Researcher: This site on the DUF930 domain-containing protein from Starkeya sp. ORNL1 mixes greasy side chains with polar and charged ones. How can a binder cover the former without leaving the latter short of partners?

The target sequence: MIRPSVMLSARNLASASSRQARLAMRTLSDDTRIEQLCGLEAMEQVHAWRHELQPDRLVAYAMGEPKTITGGIEADGAAFRNHSSWYRIRFRCELTPDREKVATFAFAVGDPIPRDEWEEHGLPAVH

The starting minibinder: ITLKDVKERILEIVDELAEVSDEVDDNLEEKVENAKPGEVMDILAELDQIIKRELEKPGISKKDEKQAKKAKHKLRDLLQIVLRTDIPDDDDN

Predicted starting complex, target first:
Amino acid sequence: MIRPSVMLSARNLASASSRQARLAMRTLSDDTRIEQLCGLEAMEQVHAWRHELQPDRLVAYAMGEPKTITGGIEADGAAFRNHSSWYRIRFRCELTPDREKVATFAFAVGDPIPRDEWEEHGLPAVH
Amino acid sequence: ITLKDVKERILEIVDELAEVSDEVDDNLEEKVENAKPGEVMDILAELDQIIKRELEKPGISKKDEKQAKKAKHKLRDLLQIVLRTDIPDDDDN
């Protein structure tokens, strides 16, 4: 697994979040909030890893629901979309103790998912 | 993504949950139709909590569980878009 030392999603949340949006995020269920923060981190880290990749969606549960771990999730069946194609990704993601941002992230990008398997995993065929 | 597009996606989630949950009513639908950009996250968080409560009910039917999970997938997708995108404040609405 690749283990970046710098988390990339927290700056985007700080720059994009209003006070109302930050308060609303605290009312999300813990599993939803963790998944969303980790998914944003995953997409940013894939782009940082290979700048030609520009993920525009991450589905953490495409080939199985993420497993809850202490302070985070481990997603072994996730997928991300890059230029209308879906790729396998697995990641481990842990939040800060206050659960406001990603503290640690590790990932591995896998093979492209064959187009004939996309419907089975609920992955959109286009845009 | 426009505020109109976001509202349409929220209403799809609302329609799917209305088949499962009594918490989804005309007041919630009107709230979505009248929402300003700053209210979108509040509405999504409310829907997330409704879905959680329905999925946690003892004795939930397989039909209702499938429907609630379908709504949950749409919610998860829309949340990702909203968190990455600044929705313009549209004072004309």

Modeller: Every structure and outcome here is computed, and no binding has been measured. The binder presents its third and fourth helices to the site. Each design is compared with the parent sequence, the best one so far.

Researcher: What does M41I+L79N do?

Modeller: It ranks far worse. Binder residue 41, on the third helix, trades target Ala21 for Leu23 and Ala24. On the fourth helix, Leu79 lies against target Leu28 and Gln36, but Asn79 keeps only Gln36. A small amide probably covers Leu28 poorly, though either edit could be responsible.

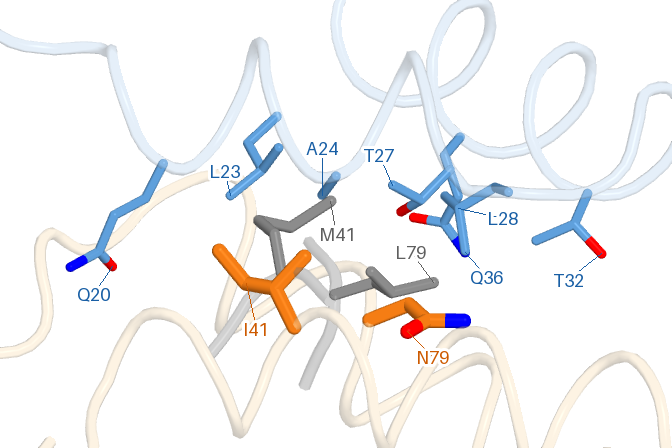
M41I+L79N near target Ala24, Leu28 and Gln36, with old side chains gray, new ones orange and target residues blue. The close-ups each come from a single predicted structure, whose polar contacts are dashed; a bond that most other predictions lack is treated as absent in the text.

Researcher: And D42R+D48T+L79M?

Modeller: This is predicted to impair binding. On the third helix, Arg42 loses the hydrogen bond to target Gln20. Asp48 hydrogen-bonds to target Ser29 and Thr32, whereas Thr48 only grazes Thr32. Met79 still covers Leu28, so the lost polar contacts may matter more.

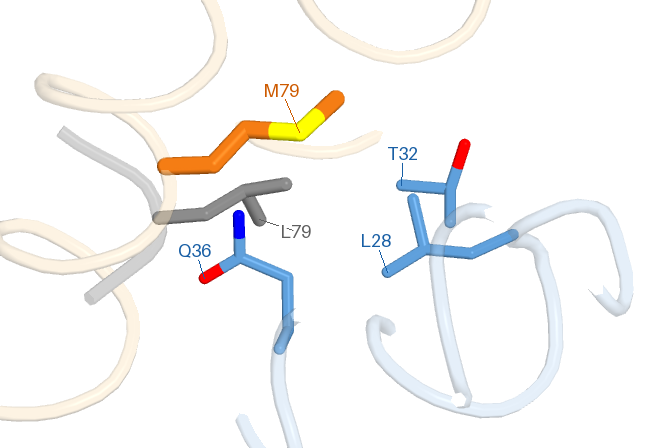
L79M beside target Leu28, Thr32 and Gln36.

Researcher: How about D48T+R76E+D77N?

Modeller: The design ranks worse. Thr48 retains just the hydrogen bond to the target's Ser29 backbone. On the fourth helix, Arg76's salt bridges to target Glu35 and Glu65 give way to a probably repulsive glutamate beside Glu35. Asn77 swaps a salt bridge with target Arg57 for a hydrogen bond to Tyr61.

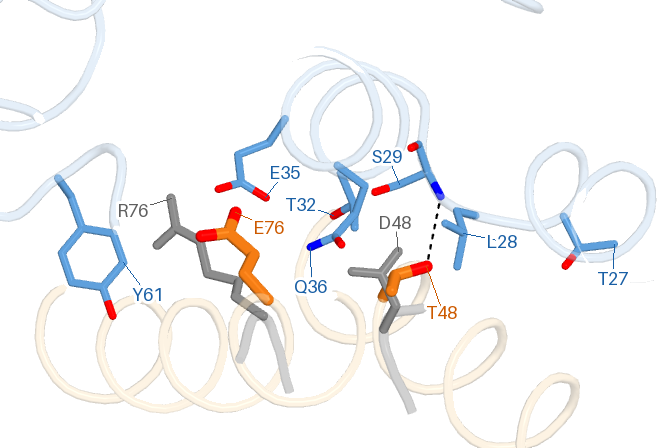
R76E and D48T near target Ser29, Thr32 and Glu35.

Researcher: What happens with I10M+R76Q?

Modeller: It ranks better and becomes the parent sequence. Residue 10, on the first helix, has no lasting target contact before or after. Gln76 gives up the salt bridges but rests against Glu35 and keeps the backbone hydrogen bond with Gln36. Binder His73 and Asp77 gain hydrogen bonds to target Glu65 and Tyr61, which may compensate. Neither edit is tested alone.

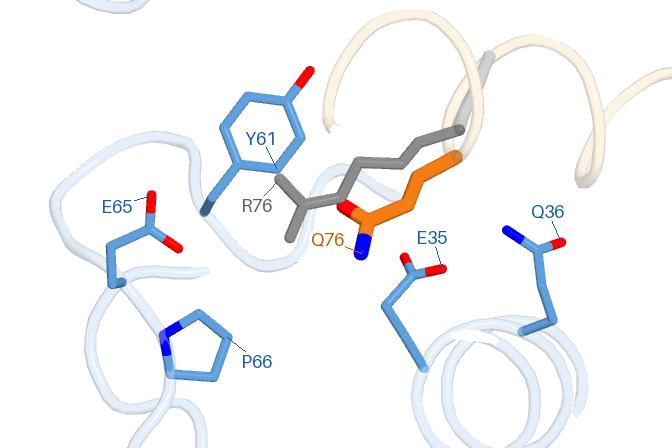
R76Q among target Glu35, Gln36, Tyr61 and Glu65.

Researcher: What about H73I+D86L?

Modeller: The pair is expected to reduce affinity sharply. Ile73 still touches target Tyr61 but cannot reproduce histidine's hydrogen bond to Glu65. In a binder loop, Leu86 loses aspartate's hydrogen bond to target Ser17. Both edits remove a polar partner, a plausible cause.

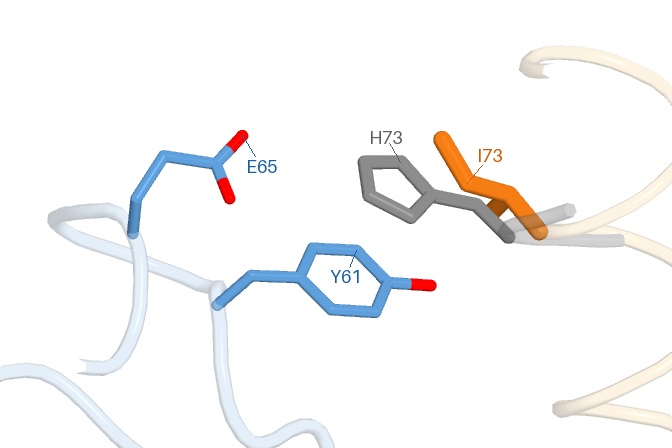
H73I beside target Tyr61 and Glu65.

Researcher: And M41R+L79S?

Modeller: That ranks worse. Met41 covers target Ala21 and Ala24, while Arg41 contacts only Ala24. Ser79 loses Leu28 and hardly reaches Gln36. Polar side chains seem ill suited to these nonpolar patches.

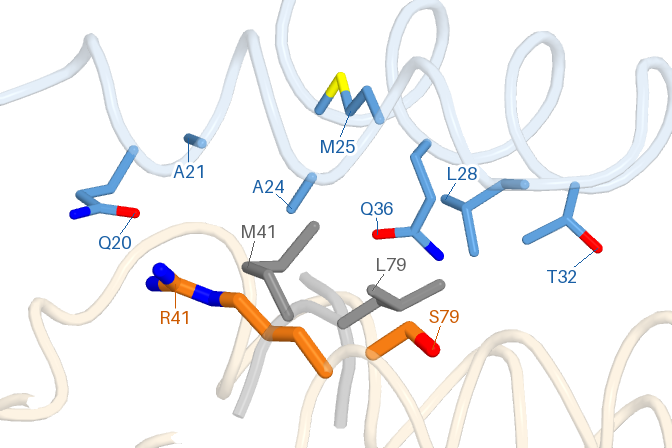
M41R+L79S near target Ala21, Ala24, Leu28 and Gln36.

Researcher: How does M41F+Q76M+L83V fare?

Modeller: The prediction is impaired binding. Phe41 keeps both target alanines, and Met76 adds contact with Thr32. On the fourth helix, Val83 holds target Met25 and exchanges Gln36 for Leu40. Little is lost, so the contacts leave this result unexplained.

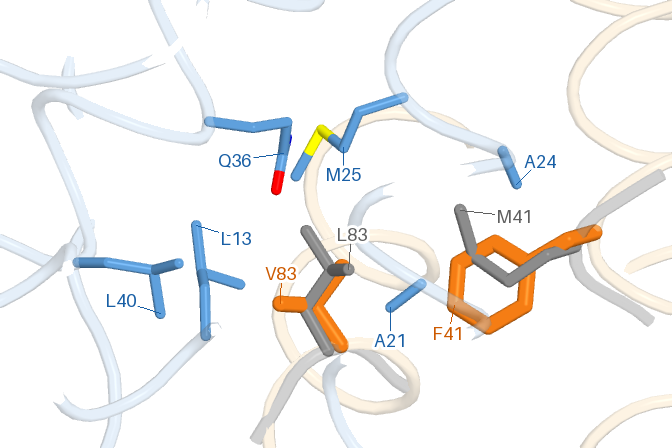
L83V and M41F near target Ala21, Ala24, Met25 and Leu40.

Researcher: What of K52G+R84I?

Modeller: The ranking is essentially unchanged, and the parent sequence stays. Gly52 loses lysine's contact with target Ser29. Arg84 lies on target Leu40 and Met43 and hydrogen-bonds to the Pro55 backbone, while Ile84 only brushes Leu40 and Asp56. Both long basic side chains appear dispensable.

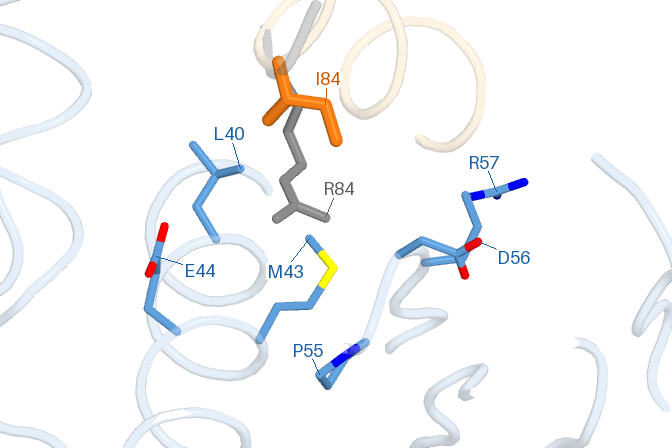
R84I near target Leu40, Met43, Pro55 and Asp56.

Researcher: And L79N+I81A?

Modeller: This ranks much worse. Asn79 again loses target Leu28, and Ala81 no longer reaches Arg57. Binder Asp48 also slips off Leu28, and Gln49 loses its hydrogen bond to the target's Thr27 backbone. Both Asn79 designs lose that bond, suggesting that Leu79 helps seat the neighboring helix.

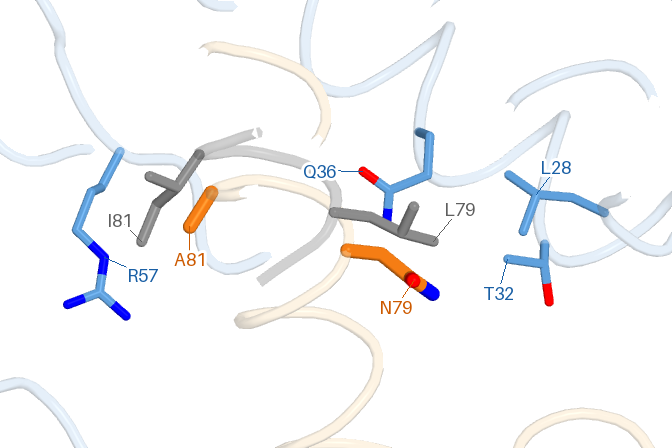
L79N+I81A near target Leu28, Gln36 and Arg57.

Researcher: What does M41D+K52R+R84P give?

Modeller: It is expected to reduce affinity. Asp41 leaves the target alanines for a salt bridge with Arg22, Arg52 stays on Ser29, and Pro84 only skims Arg19. The binder shifts, and its Leu83 loses target Met25. Proline may disturb the fourth helix, and the new charge pair apparently cannot offset the losses.

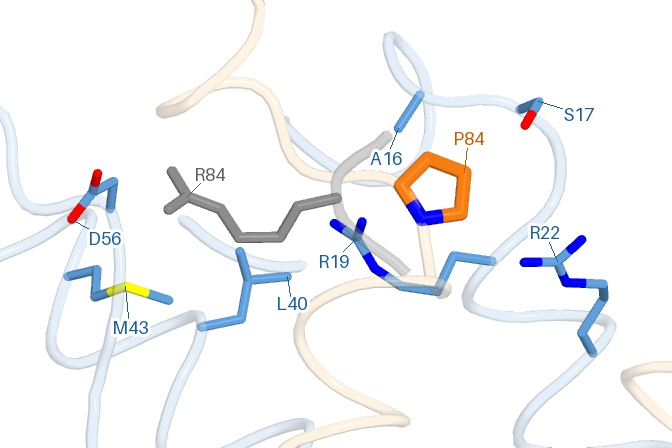
R84P near target Arg19, Leu40 and Met43.

Researcher: How about D48P+K52P?

Modeller: These rank far worse. Pro48 touches target Thr32 but loses aspartate's hydrogen bonds, and Pro52 leaves Ser29. Gln49 also releases the target's Thr27 backbone. Proline lacks the backbone NH that a helix relies on, so distortion of the third helix may add to the cost.

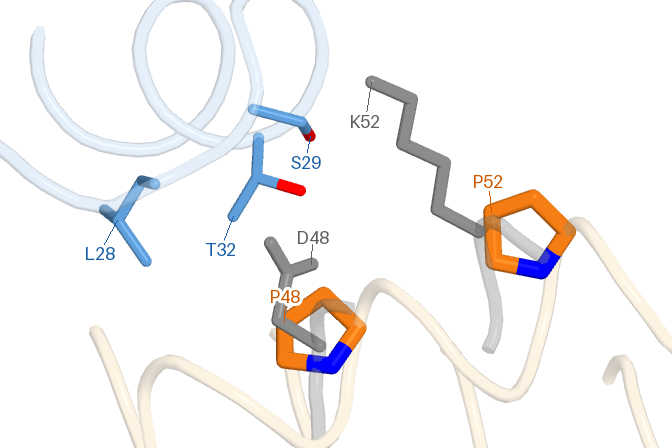
D48P+K52P beside target Leu28, Ser29 and Thr32.

Researcher: And D48N+L79K?

Modeller: They are predicted to impair binding severely. No reliable placement emerges, so the new contacts are unknown. In the parent sequence, both residues lie against target Leu28. Removing the charge that faces Ser29 and Thr32 while putting another against a leucine could undo that arrangement.

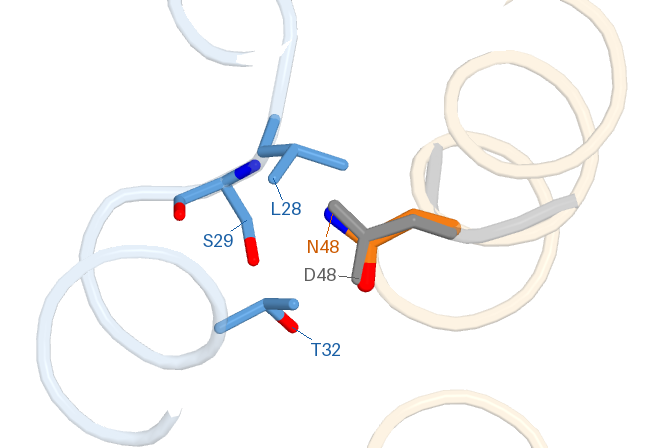
D48N laid onto the parent sequence's pose, beside target Leu28, Ser29 and Thr32.

Researcher: What happens with Q49R+I81L?

Modeller: The design ranks worse. Arg49 stays faintly in touch with target Thr27 but loses glutamine's hydrogen bond. Leu81 leaves target Arg57 and grazes His127, so side-chain shape may matter there even when size is preserved.

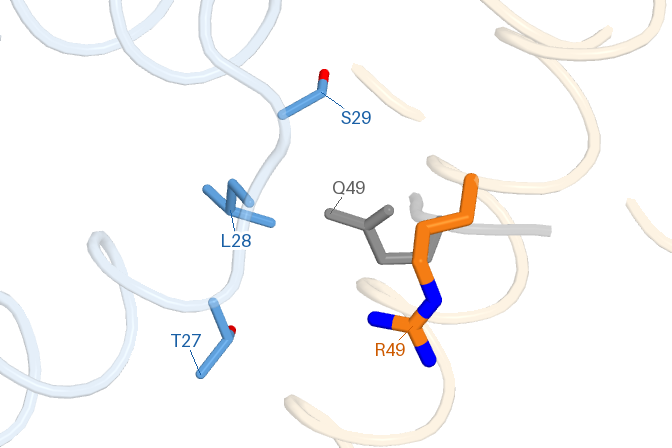
Q49R near target Thr27, Leu28 and Ser29.

Researcher: What about D42N+K52A+R84V?

Modeller: This is expected to enhance affinity, and all three edits enter the parent sequence. Asp42 by now only grazes target Ala24, and Asn42 lightly touches Gln20 too. Ala52 keeps slight contact with Ser29. Val84 gives up arginine's contacts and settles on target Ala16, while binder Leu83 trades Gln36 for Leu13. That nonpolar fit may explain the gain, but no edit is isolated.

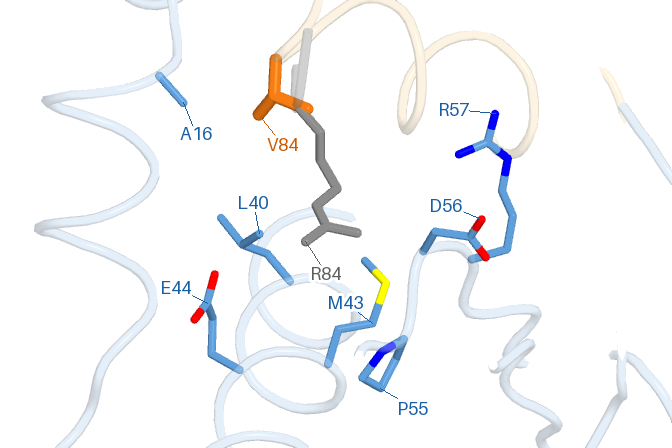
R84V near target Ala16, Leu40 and Met43.

Researcher: And H73V+Q76H+L83W?

Modeller: It ranks far worse. Val73 adds nonpolar contacts but loses the hydrogen bond to target Glu65. His76 hydrogen-bonds to Tyr61 instead of Thr32 and Gln36. Trp83 extends beyond Leu13 and Met25 to Gln36 and Leu37. The binder moves, losing its hold on target Gln20 and Ala21, so the added bulk may be displacing it.

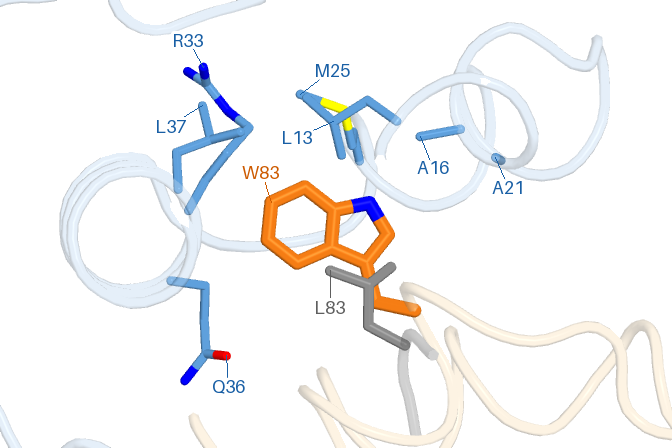
L83W among target Leu13, Met25, Gln36 and Leu37.

Researcher: How does A45M+Q76Y+L79H do?

Modeller: A large drop in affinity is expected. The binder has no dependable pose from which to read contacts. In the parent sequence, Ala45 sits lightly against target Ala24, Thr27 and Leu28, and Gln76 against Thr32, Glu35 and Gln36. Larger residues might crowd both spots, and His79 is a more polar neighbor for Leu28.

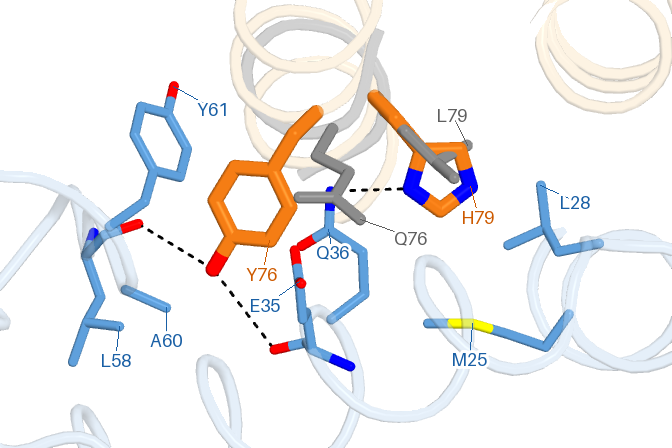
Q76Y and L79H near target Leu28, Glu35, Gln36 and Tyr61.

Researcher: Which design comes out best overall?

Modeller: The one carrying I10M+D42N+K52A+R76Q+R84V. It ranks better than the start, with a confidently predicted interface.

Its sequence: ITLKDVKERMLEIVDELAEVSDEVDDNLEEKVENAKPGEVMNILAELDQIIARELEKPGISKKDEKQAKKAKHKLQDLLQIVLVTDIPDDDDN

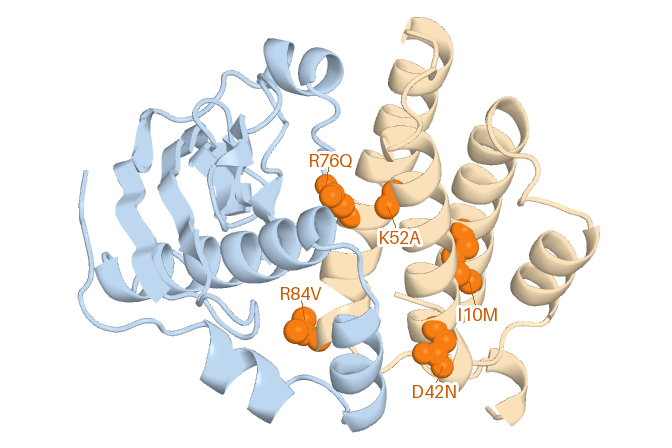
The final complex, with the target pale blue, the binder pale orange and side chains that differ from the start as orange spheres.

Researcher: So what does this target want from a binder?

Modeller: The predictions favor moderately sized nonpolar side chains on its greasy patches: binder Met41 on target Ala21 and Ala24, Leu79 on Leu28, Leu83 on Leu13 and Met25, and Val84 on Ala16. Ile81 lies against target Arg57.

Around these, they favor hydrogen-bonding partners: binder Asp48 for target Ser29 and Thr32, Gln49 for the Thr27 backbone, His73 for Glu65, Gln76 for Thr32 and Gln36, and Asp77 for Tyr61. Binder Gln80, never edited, links target Gln36, Met43 and Leu58. Binder positions 52 and 84 tolerate small side chains.

The predictions disfavor polar replacements at binder positions 41 and 79, losing Asp48 or His73, helix prolines, and large rings at 76 or 83. Because the edits come in combinations, each preference remains an inference.